We start with a nanobody set against the helices of its target, the PTS family cellobiose porter component IIA from the Terrabacteria group.

Target sequence: MEGIESVAFQIIASVGSARSYYIEAIQAAKQGQIKRAKEMVAEGEKEFIQGHHAHAGLIQKEAANESVHLNLILMHAEDQLMSAEGFKIVAEEFIDAYERFEKLESRLS

Starting nanobody: DVQLVESGGGLVQPGGSLRLSCAASGFTFSDYIMSWFRQAPGKEREFIGAISSDSDSTYYAVSEKGRFTISRDNSKNTLYLQMNSLRPEDTAVYYCAAAQSLFFGTRPSGFDYWGQGTLVTVSS

Predicted complex (target, then binder):
């Protein structure tokens, strides 16, 4: 069996990459690169799906057992998965905001 | 003073094998997640794989399809990359990198320290 630690490592890496893409998307939008920012969110979603898939597999294994064995690395993987989901929402809102600012600024030139 | 020094690169025929090493100094190697990246001419730096600080977990880019194996020896402060079934498209400069966490995942911006690289050329 792939250990819980190995699956947790996979989750952390994949959702960490998703979060990085979301943060980079905000920076791109801040610089006026709205199309690039939306593309980066899409790339982050691809990475997130890989982590989510690994996480779902782990949940199914735990549901098949009567006991749940919590350890620090599994808790950390859960934290990172939730964090990445949050950053996606934040990135989408900032992209919308910067897009509106860009349109307003173009009227004022 | 942090140093990561890659070695073992060179010219190899298609189908061949090569083992790269990365010697680390100036930081507590056993506290860091270690990774290999590569950069082919005209392309962006590409993640190959990562290994946890205690060597128990590895994560590989899907594109490698099981041809590459990452390992580390914390007693020697050394990271390794075993490359098998090499192809011309594996021609690149190979970099080792270190990060304390994967909060930023496998993106190059998430790594604190980088080596200078070692060139691998796969050509007949």
């Amino acid at each position: 069996m792939e250990g819980i630690e190995s699956v947790a490592f996979q989750i952390i890496a994949s959702v960490g990459s998703a979060r990085s893409y979301y943060i980079e998307a905000i920076q791109a939008a801040k610089q006026g690169q709205i199309k690039r920012a939306k593309e980066m969110v899409a790339e982050g979603e691809k990475e997130f799906i890989q982590g989510h898939h690994a996480h779902a597999g782990l949940i199914q294994k735990e549901a098949a057992n009567e006991s749940v064995h919590l350890n620090l690395i599994l808790m950390h993987a859960e934290d990172q998965l939730m964090s990445a989901e949050g950053f996606k929402i934040v990135a989408e809102e900032f992209i919308d905001a910067y897009e509106r600012f860009e349109k307003l600024e173009s009227r004022l030139s | 003073d942090v140093q990561l020094v890659e070695s073992g690169g060179g010219l190899v025929q298609p189908g061949g094998s090569l083992r790269l090493s990365c010697a680390a100094s100036g930081f507590t190697f056993s506290d860091y997640i270690m990774s290999w990246f590569r950069q082919a001419p005209g392309k962006e730096r590409e993640f190959i794989g990562a290994i946890s600080s205690d060597s128990d977990s590895t994560y590989y880019a899907v594109s490698e399809k099981g041809r590459f194996t990452i390992s580390r020896d914390n007693s020697k402060n050394t990271l390794y990359l075993q490359m098998n079934s090499l192809r011309p498209e594996d021609t690149a400069v190979y970099y080792c990198a270190a990060a304390q966490s994967l909060f930023f995942g496998t993106r190059p911006s998430g790594f604190d320290y980088w080596g200078q690289g070692t060139l691998v050329t796969v050509s007949s």

All structures and effects on binding here come from a prediction model, not from laboratory tests. Numbering runs sequentially along each chain, with no antibody scheme.

In the nanobody, Ile33 of CDR1 and Ser52, Ser57 and Tyr59 of CDR2 gather around the target's Phe9, joined by Leu102 of CDR3. The rest of that loop follows the helix: Phe103 meets target Arg19, Phe104 covers target Ser20, Thr106 hydrogen-bonds to target Ser17, and Arg107 and Ser109 engage target Glu24. This design is the current lead as we begin. Swaps are always in the nanobody, and the partners they touch belong to the target.

## Mutant 1

We change serine 57 to aspartate and serine 109 to asparagine. Ser57 rests on the target's Phe9, while Ser109 hydrogen-bonds to Glu24. The pair is predicted to be tolerated, with no real gain, so the current lead stays. Asp57 adds contacts with target Glu5 and Ser6, and Asn109 bonds to both Ser20 and Glu24. Extra contacts alone evidently guarantee nothing.

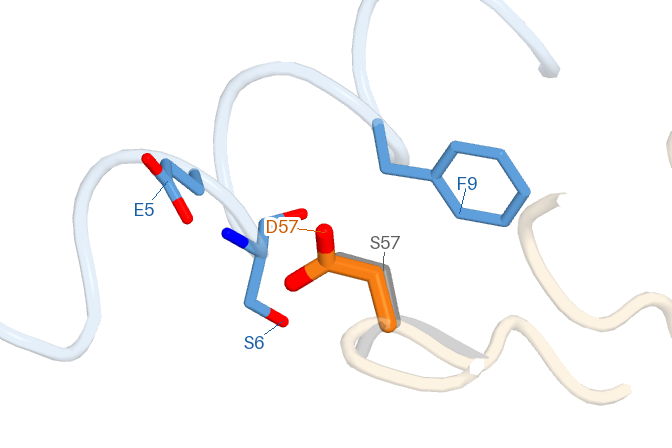
Serine 57 to aspartate, with the old side chain gray, the new one orange, and target Glu5, Ser6 and Phe9 blue. In every panel, a dashed line is a polar contact in that particular model; the text counts only contacts that most of the models share.

## Mutant 2

Again beside the target's Phe9, we change serine 57 to isoleucine. This is favored by the calculation and becomes the current lead. Ile57 lies against Glu5 as well as Phe9, and a branched hydrocarbon probably covers the aromatic ring better than a small hydroxyl does. Farther along, the nanobody's Arg107 moves its hydrogen bond from target Tyr21 to Ser20.

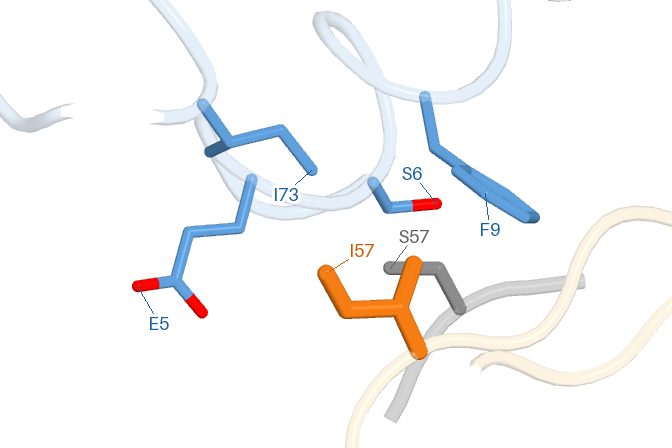
Serine 57 to isoleucine beside target Glu5, Ser6, Phe9 and Ile73.

## Mutant 3

In CDR3 we change phenylalanine 104 to tyrosine and threonine 106 to valine. Phe104 covers target Ser20, and Thr106 bonds to Ser17 through both backbone and side chain. The combination is predicted to be advantageous, and we carry both swaps forward.

Tyr104 still covers Ser20, and Val106 keeps just the backbone bond. The nanobody's Leu102 now reaches target Ile12, and Gly105 forms a main-chain hydrogen bond with target Gly16, although Ile33 eases off Phe9. The loop may be settling closer to the helix, but neither swap can be credited alone.

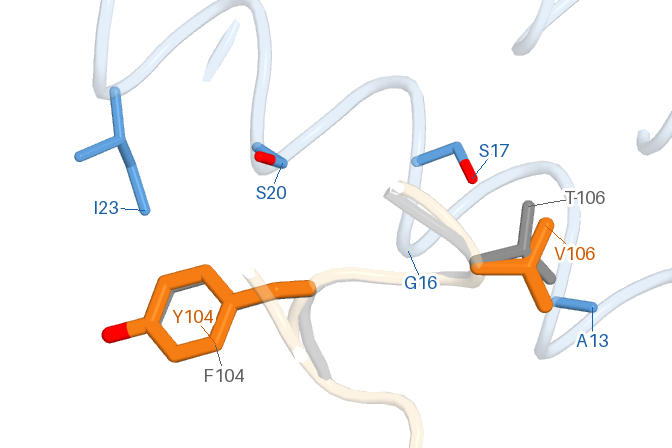
Phenylalanine 104 to tyrosine and threonine 106 to valine near target Gly16, Ser17 and Ser20.

## Mutant 4

Next come isoleucine 33 to lysine, alanine 50 to methionine and valine 106 to glutamine. In the current lead, Ile33 grazes target Phe9, Ala50 sits against it, and Val106's backbone bonds to Ser17. The calculation strongly disfavors this set and finds no reliable placement for the nanobody. Added charge and bulk around Phe9 are plausible causes.

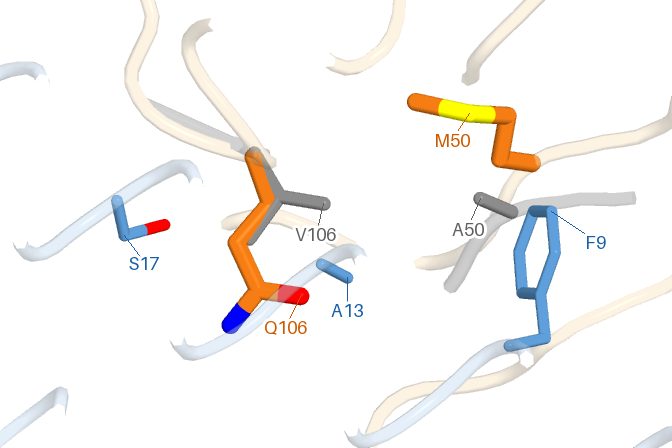
Valine 106 to glutamine and alanine 50 to methionine with target Phe9, Ala13 and Ser17.

## Mutant 5

Now we change phenylalanine 103 to leucine, tyrosine 104 to phenylalanine and valine 106 to threonine. Phe103 lies against target Arg19 and Phe87, while the other two meet Ser20 and Ser17. The result is predicted to be severely damaging, and the binding geometry becomes uncertain. Two swaps merely restore the second mutant's residues, so suspicion falls on losing the ring at 103.

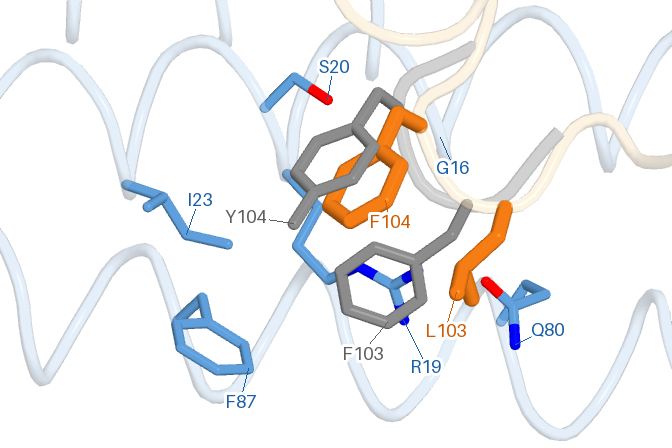
Phenylalanine 103 to leucine and tyrosine 104 to phenylalanine near target Arg19, Ser20 and Phe87.

## Mutant 6

Consider tyrosine 59 to arginine, phenylalanine 103 to tryptophan and arginine 107 to tryptophan. Tyr59 spans target Phe9, Gln10 and Ala13, Phe103 touches Arg19 and Phe87, and Arg107 forms a salt bridge with Glu24. This mutant is heavily disfavored by the calculation, with no dependable complex to inspect. Tryptophan cannot supply that salt bridge, though any of the swaps could contribute.

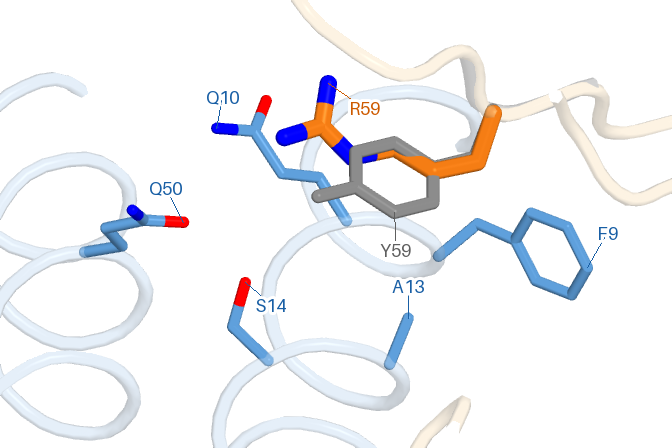
Tyrosine 59 to arginine, overlaid on the earlier pose, near target Phe9, Gln10 and Ala13.

## Mutant 7

Here the swaps are leucine 102 to phenylalanine, tyrosine 104 to arginine and arginine 107 to lysine. Leu102 nestles among target Phe9, Ile12 and Ala13, Tyr104 covers Ser20, and Arg107 bonds to Ser20 and Glu24. Together they are predicted to be very damaging. Phe102 misses Ile12, Arg104 touches Ser20 and Ile23, and Lys107 keeps the salt bridge without the Ser20 hydrogen bond. Preserving the charge pair seems insufficient when the surrounding fit changes.

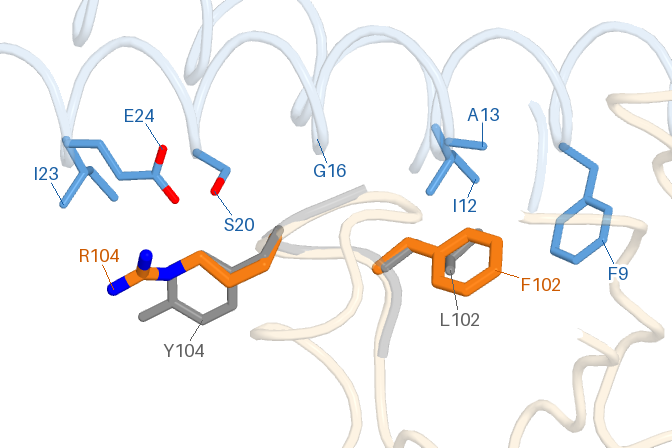
Leucine 102 to phenylalanine and tyrosine 104 to arginine against target Phe9, Ile12, Ser20 and Ile23.

## Mutant 8

We change glycine 105 to tryptophan, where the nanobody's backbone bonds to that of target Gly16. The swap is strongly disfavored by the calculation, and no trustworthy docking emerges. With the main chains so close, there is probably no room for a large ring. The loop may also need glycine's unusual backbone freedom.

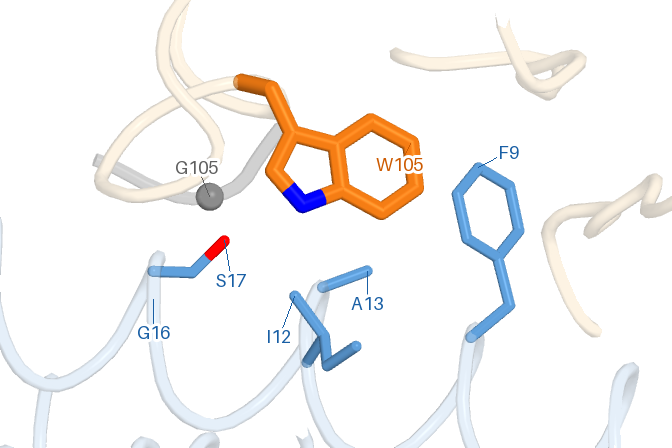
Glycine 105 to tryptophan, superimposed on the earlier pose, beside target Ala13, Gly16 and Ser17.

## Mutant 9

This mutant combines alanine 50 to phenylalanine, leucine 102 to tryptophan and glycine 105 to methionine. Ala50 and Leu102 both touch target Phe9, and Gly105 pairs with Gly16. The prediction is that these swaps are highly damaging, leaving the nanobody's position unresolved. Each adds bulk at a close contact, so crowding is a reasonable guess.

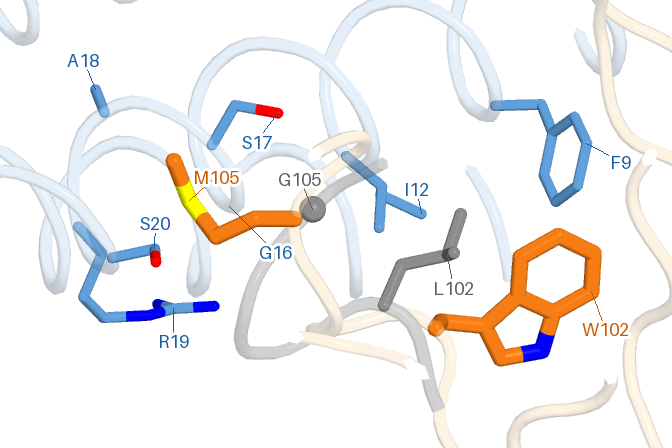
Leucine 102 to tryptophan and glycine 105 to methionine, placed on the earlier pose, near target Phe9, Ile12 and Gly16.

## Mutant 10

In CDR2 we change aspartate 56 to glycine, at a position with no lasting target contact. It is predicted to be tolerated, making little difference, and the current lead keeps Asp56. Glycine finds no partner either, which suggests that this side chain matters little to the interface.

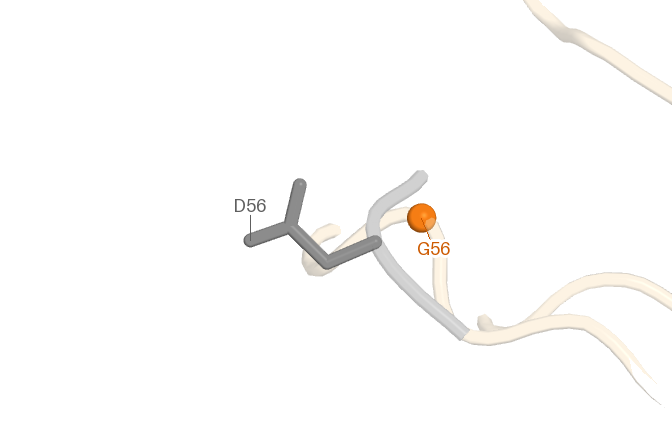
Aspartate 56 to glycine, with no target residue near enough to draw.

## Mutant 11

Take phenylalanine 103 to tyrosine, tyrosine 104 to leucine and glycine 105 to alanine. This stretch meets the target's Arg19, Phe87, Ser20 and Gly16. The set is sharply disfavored by the calculation, which cannot place the nanobody with confidence. Even a methyl group at 105 might obstruct the backbone approach, but the neighboring swaps prevent a firm conclusion.

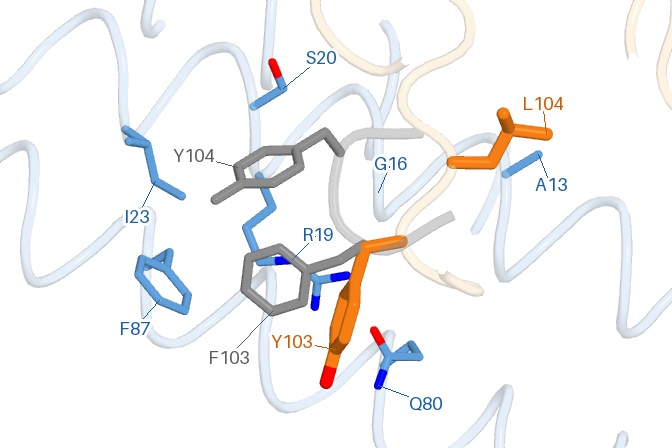
Phenylalanine 103 to tyrosine and tyrosine 104 to leucine, overlaid on the earlier pose, near target Arg19, Ser20 and Phe87.

## Mutant 12

We change leucine 102 to glycine, phenylalanine 103 to leucine and valine 106 to lysine. Leu102 touches the target's Phe9 patch, Phe103 meets Arg19 and Phe87, and Val106 bonds to Ser17. This is predicted to be damaging.

The loop's contacts rearrange: Gly102's backbone bonds to target His76, and Leu103 only brushes His76 and Gln80. Lys106 gains a salt bridge with target Glu47, while Gly105 loses its bond to Gly16. The new charge pair apparently cannot repay the lost packing.

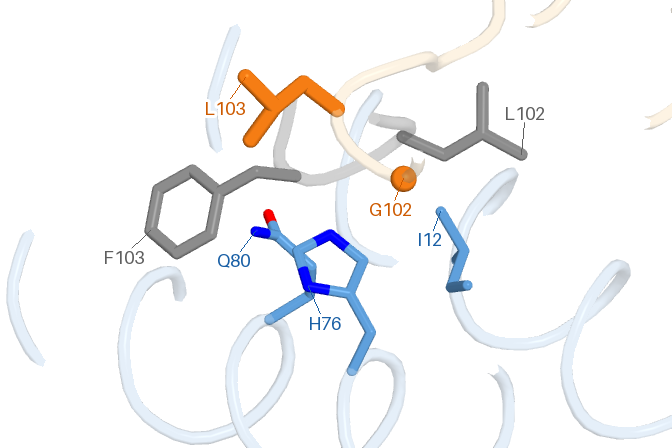
Leucine 102 to glycine and phenylalanine 103 to leucine, with the old binder laid on the new pose, near target Ile12, His76 and Gln80.

## Mutant 13

Now come isoleucine 57 to serine, phenylalanine 103 to leucine and tyrosine 104 to phenylalanine. Ile57 touches target Glu5 and Phe9, Phe103 lies on Arg19 and Phe87, and Tyr104 covers Ser20. The calculation disfavors this mutant by a wide margin. Ser57 still meets Phe9, but Leu103 and Phe104 make only backbone bonds, and Gly105 lets go of target Gly16. Looser CDR3 packing probably compounds the loss of isoleucine.

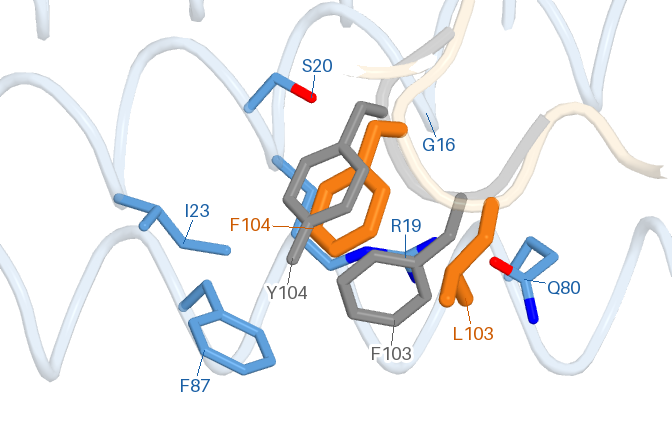
Phenylalanine 103 to leucine and tyrosine 104 to phenylalanine with target Gly16, Arg19, Ser20 and Phe87.

## Mutant 14

In CDR2 we change aspartate 54 to serine, serine 55 to glycine and isoleucine 57 to leucine. Only Ile57 consistently touches the target, at Glu5 and Phe9. The trio is favored by the calculation and becomes the current lead.

Leu57 keeps the same partners, and Ser54 and Gly55 gain none. The nanobody's Tyr59 adds a hydrogen bond to target Ser14, while Ala50 leaves Phe9. The loop may sit more comfortably, but the contacts do not clearly explain the gain.

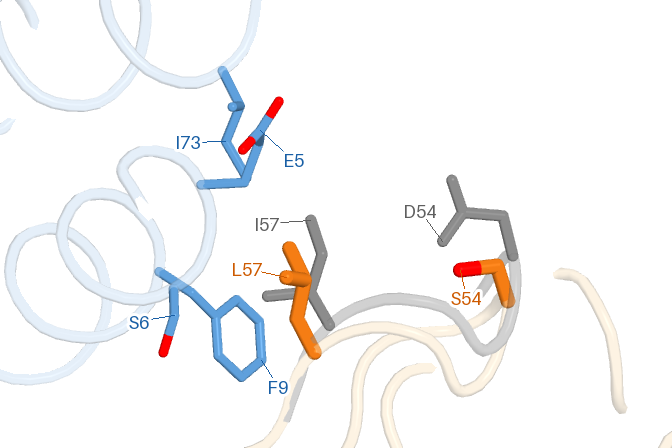
Isoleucine 57 to leucine and aspartate 54 to serine, with target Glu5, Ser6 and Phe9.

## Mutant 15

We change phenylalanine 103 to glutamine, replacing the ring that rests on target Arg19 and Phe87. This single swap is predicted to be severely damaging. Gln103 keeps the backbone bond to Arg19 but loses the packing. Its neighbors shift too: Leu102 leaves target Ile12, Tyr104 trades packing on Ser20 for a backbone bond, and Gly105 releases Gly16. The ring seems to seat the whole loop.

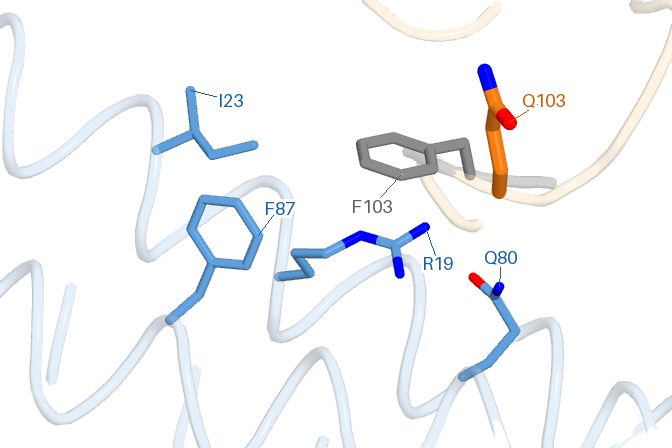
Phenylalanine 103 to glutamine among target Arg19, Ile23, Gln80 and Phe87.

## Mutant 16

Here we have leucine 57 to isoleucine, leucine 102 to phenylalanine and tyrosine 104 to arginine. Both leucines touch target Phe9, Leu102 also reaches Ile12 and Ala13, and Tyr104 now spans Ser20 and Ile23. The combination is strongly disfavored by the calculation. Ile57 and Arg104 retain their partners, but Phe102 misses Ile12, and hydrogen bonds to target Ser14 and Ser20 disappear. The seventh mutant shares both CDR3 swaps, which implicates that pair without separating them.

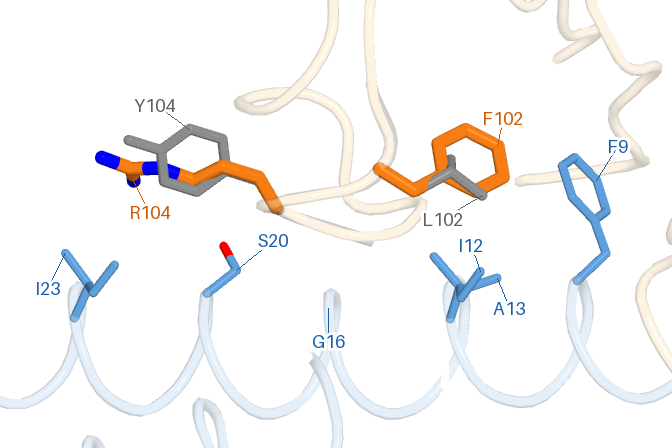
Leucine 102 to phenylalanine and tyrosine 104 to arginine near target Phe9, Ile12, Ser20 and Ile23.

## What this target wants

The best design is the fourteenth mutant, which the calculation favors greatly over the start. It carries Ser54, Gly55, Leu57, Tyr104 and Val106, and its interface is confidently predicted.

Final nanobody: DVQLVESGGGLVQPGGSLRLSCAASGFTFSDYIMSWFRQAPGKEREFIGAISSSGDLTYYAVSEKGRFTISRDNSKNTLYLQMNSLRPEDTAVYYCAAAQSLFYGVRPSGFDYWGQGTLVTVSS

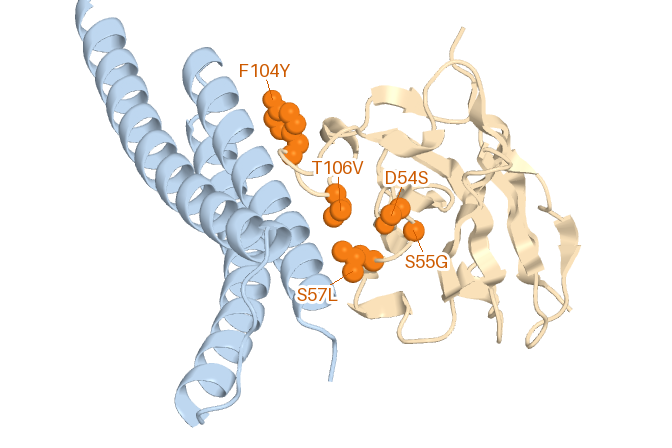
The final complex, with the target pale blue, the nanobody pale orange and the changed side chains as orange spheres.

The predictions favor a snug hydrophobic collar around the target's Phe9: a branched aliphatic residue at nanobody position 57, the ring of Tyr59, and Leu102 reaching toward target Ile12. Along CDR3, they favor phenylalanine at 103 against target Arg19 and Phe87, and glycine at 105 where the backbones meet, flanked by Tyr104 and Val106 as a pair. At the polar end, the preferred design keeps Arg107 and Ser109 engaging target Glu24.

The noncontacting nanobody positions 54 to 56 appear to allow variation. What the predictions warn against is losing the ring at 103 or putting bulk at 105, and, less certainly because those swaps come in groups, enlarging Leu102, placing arginine at 104 or crowding the target's Phe9.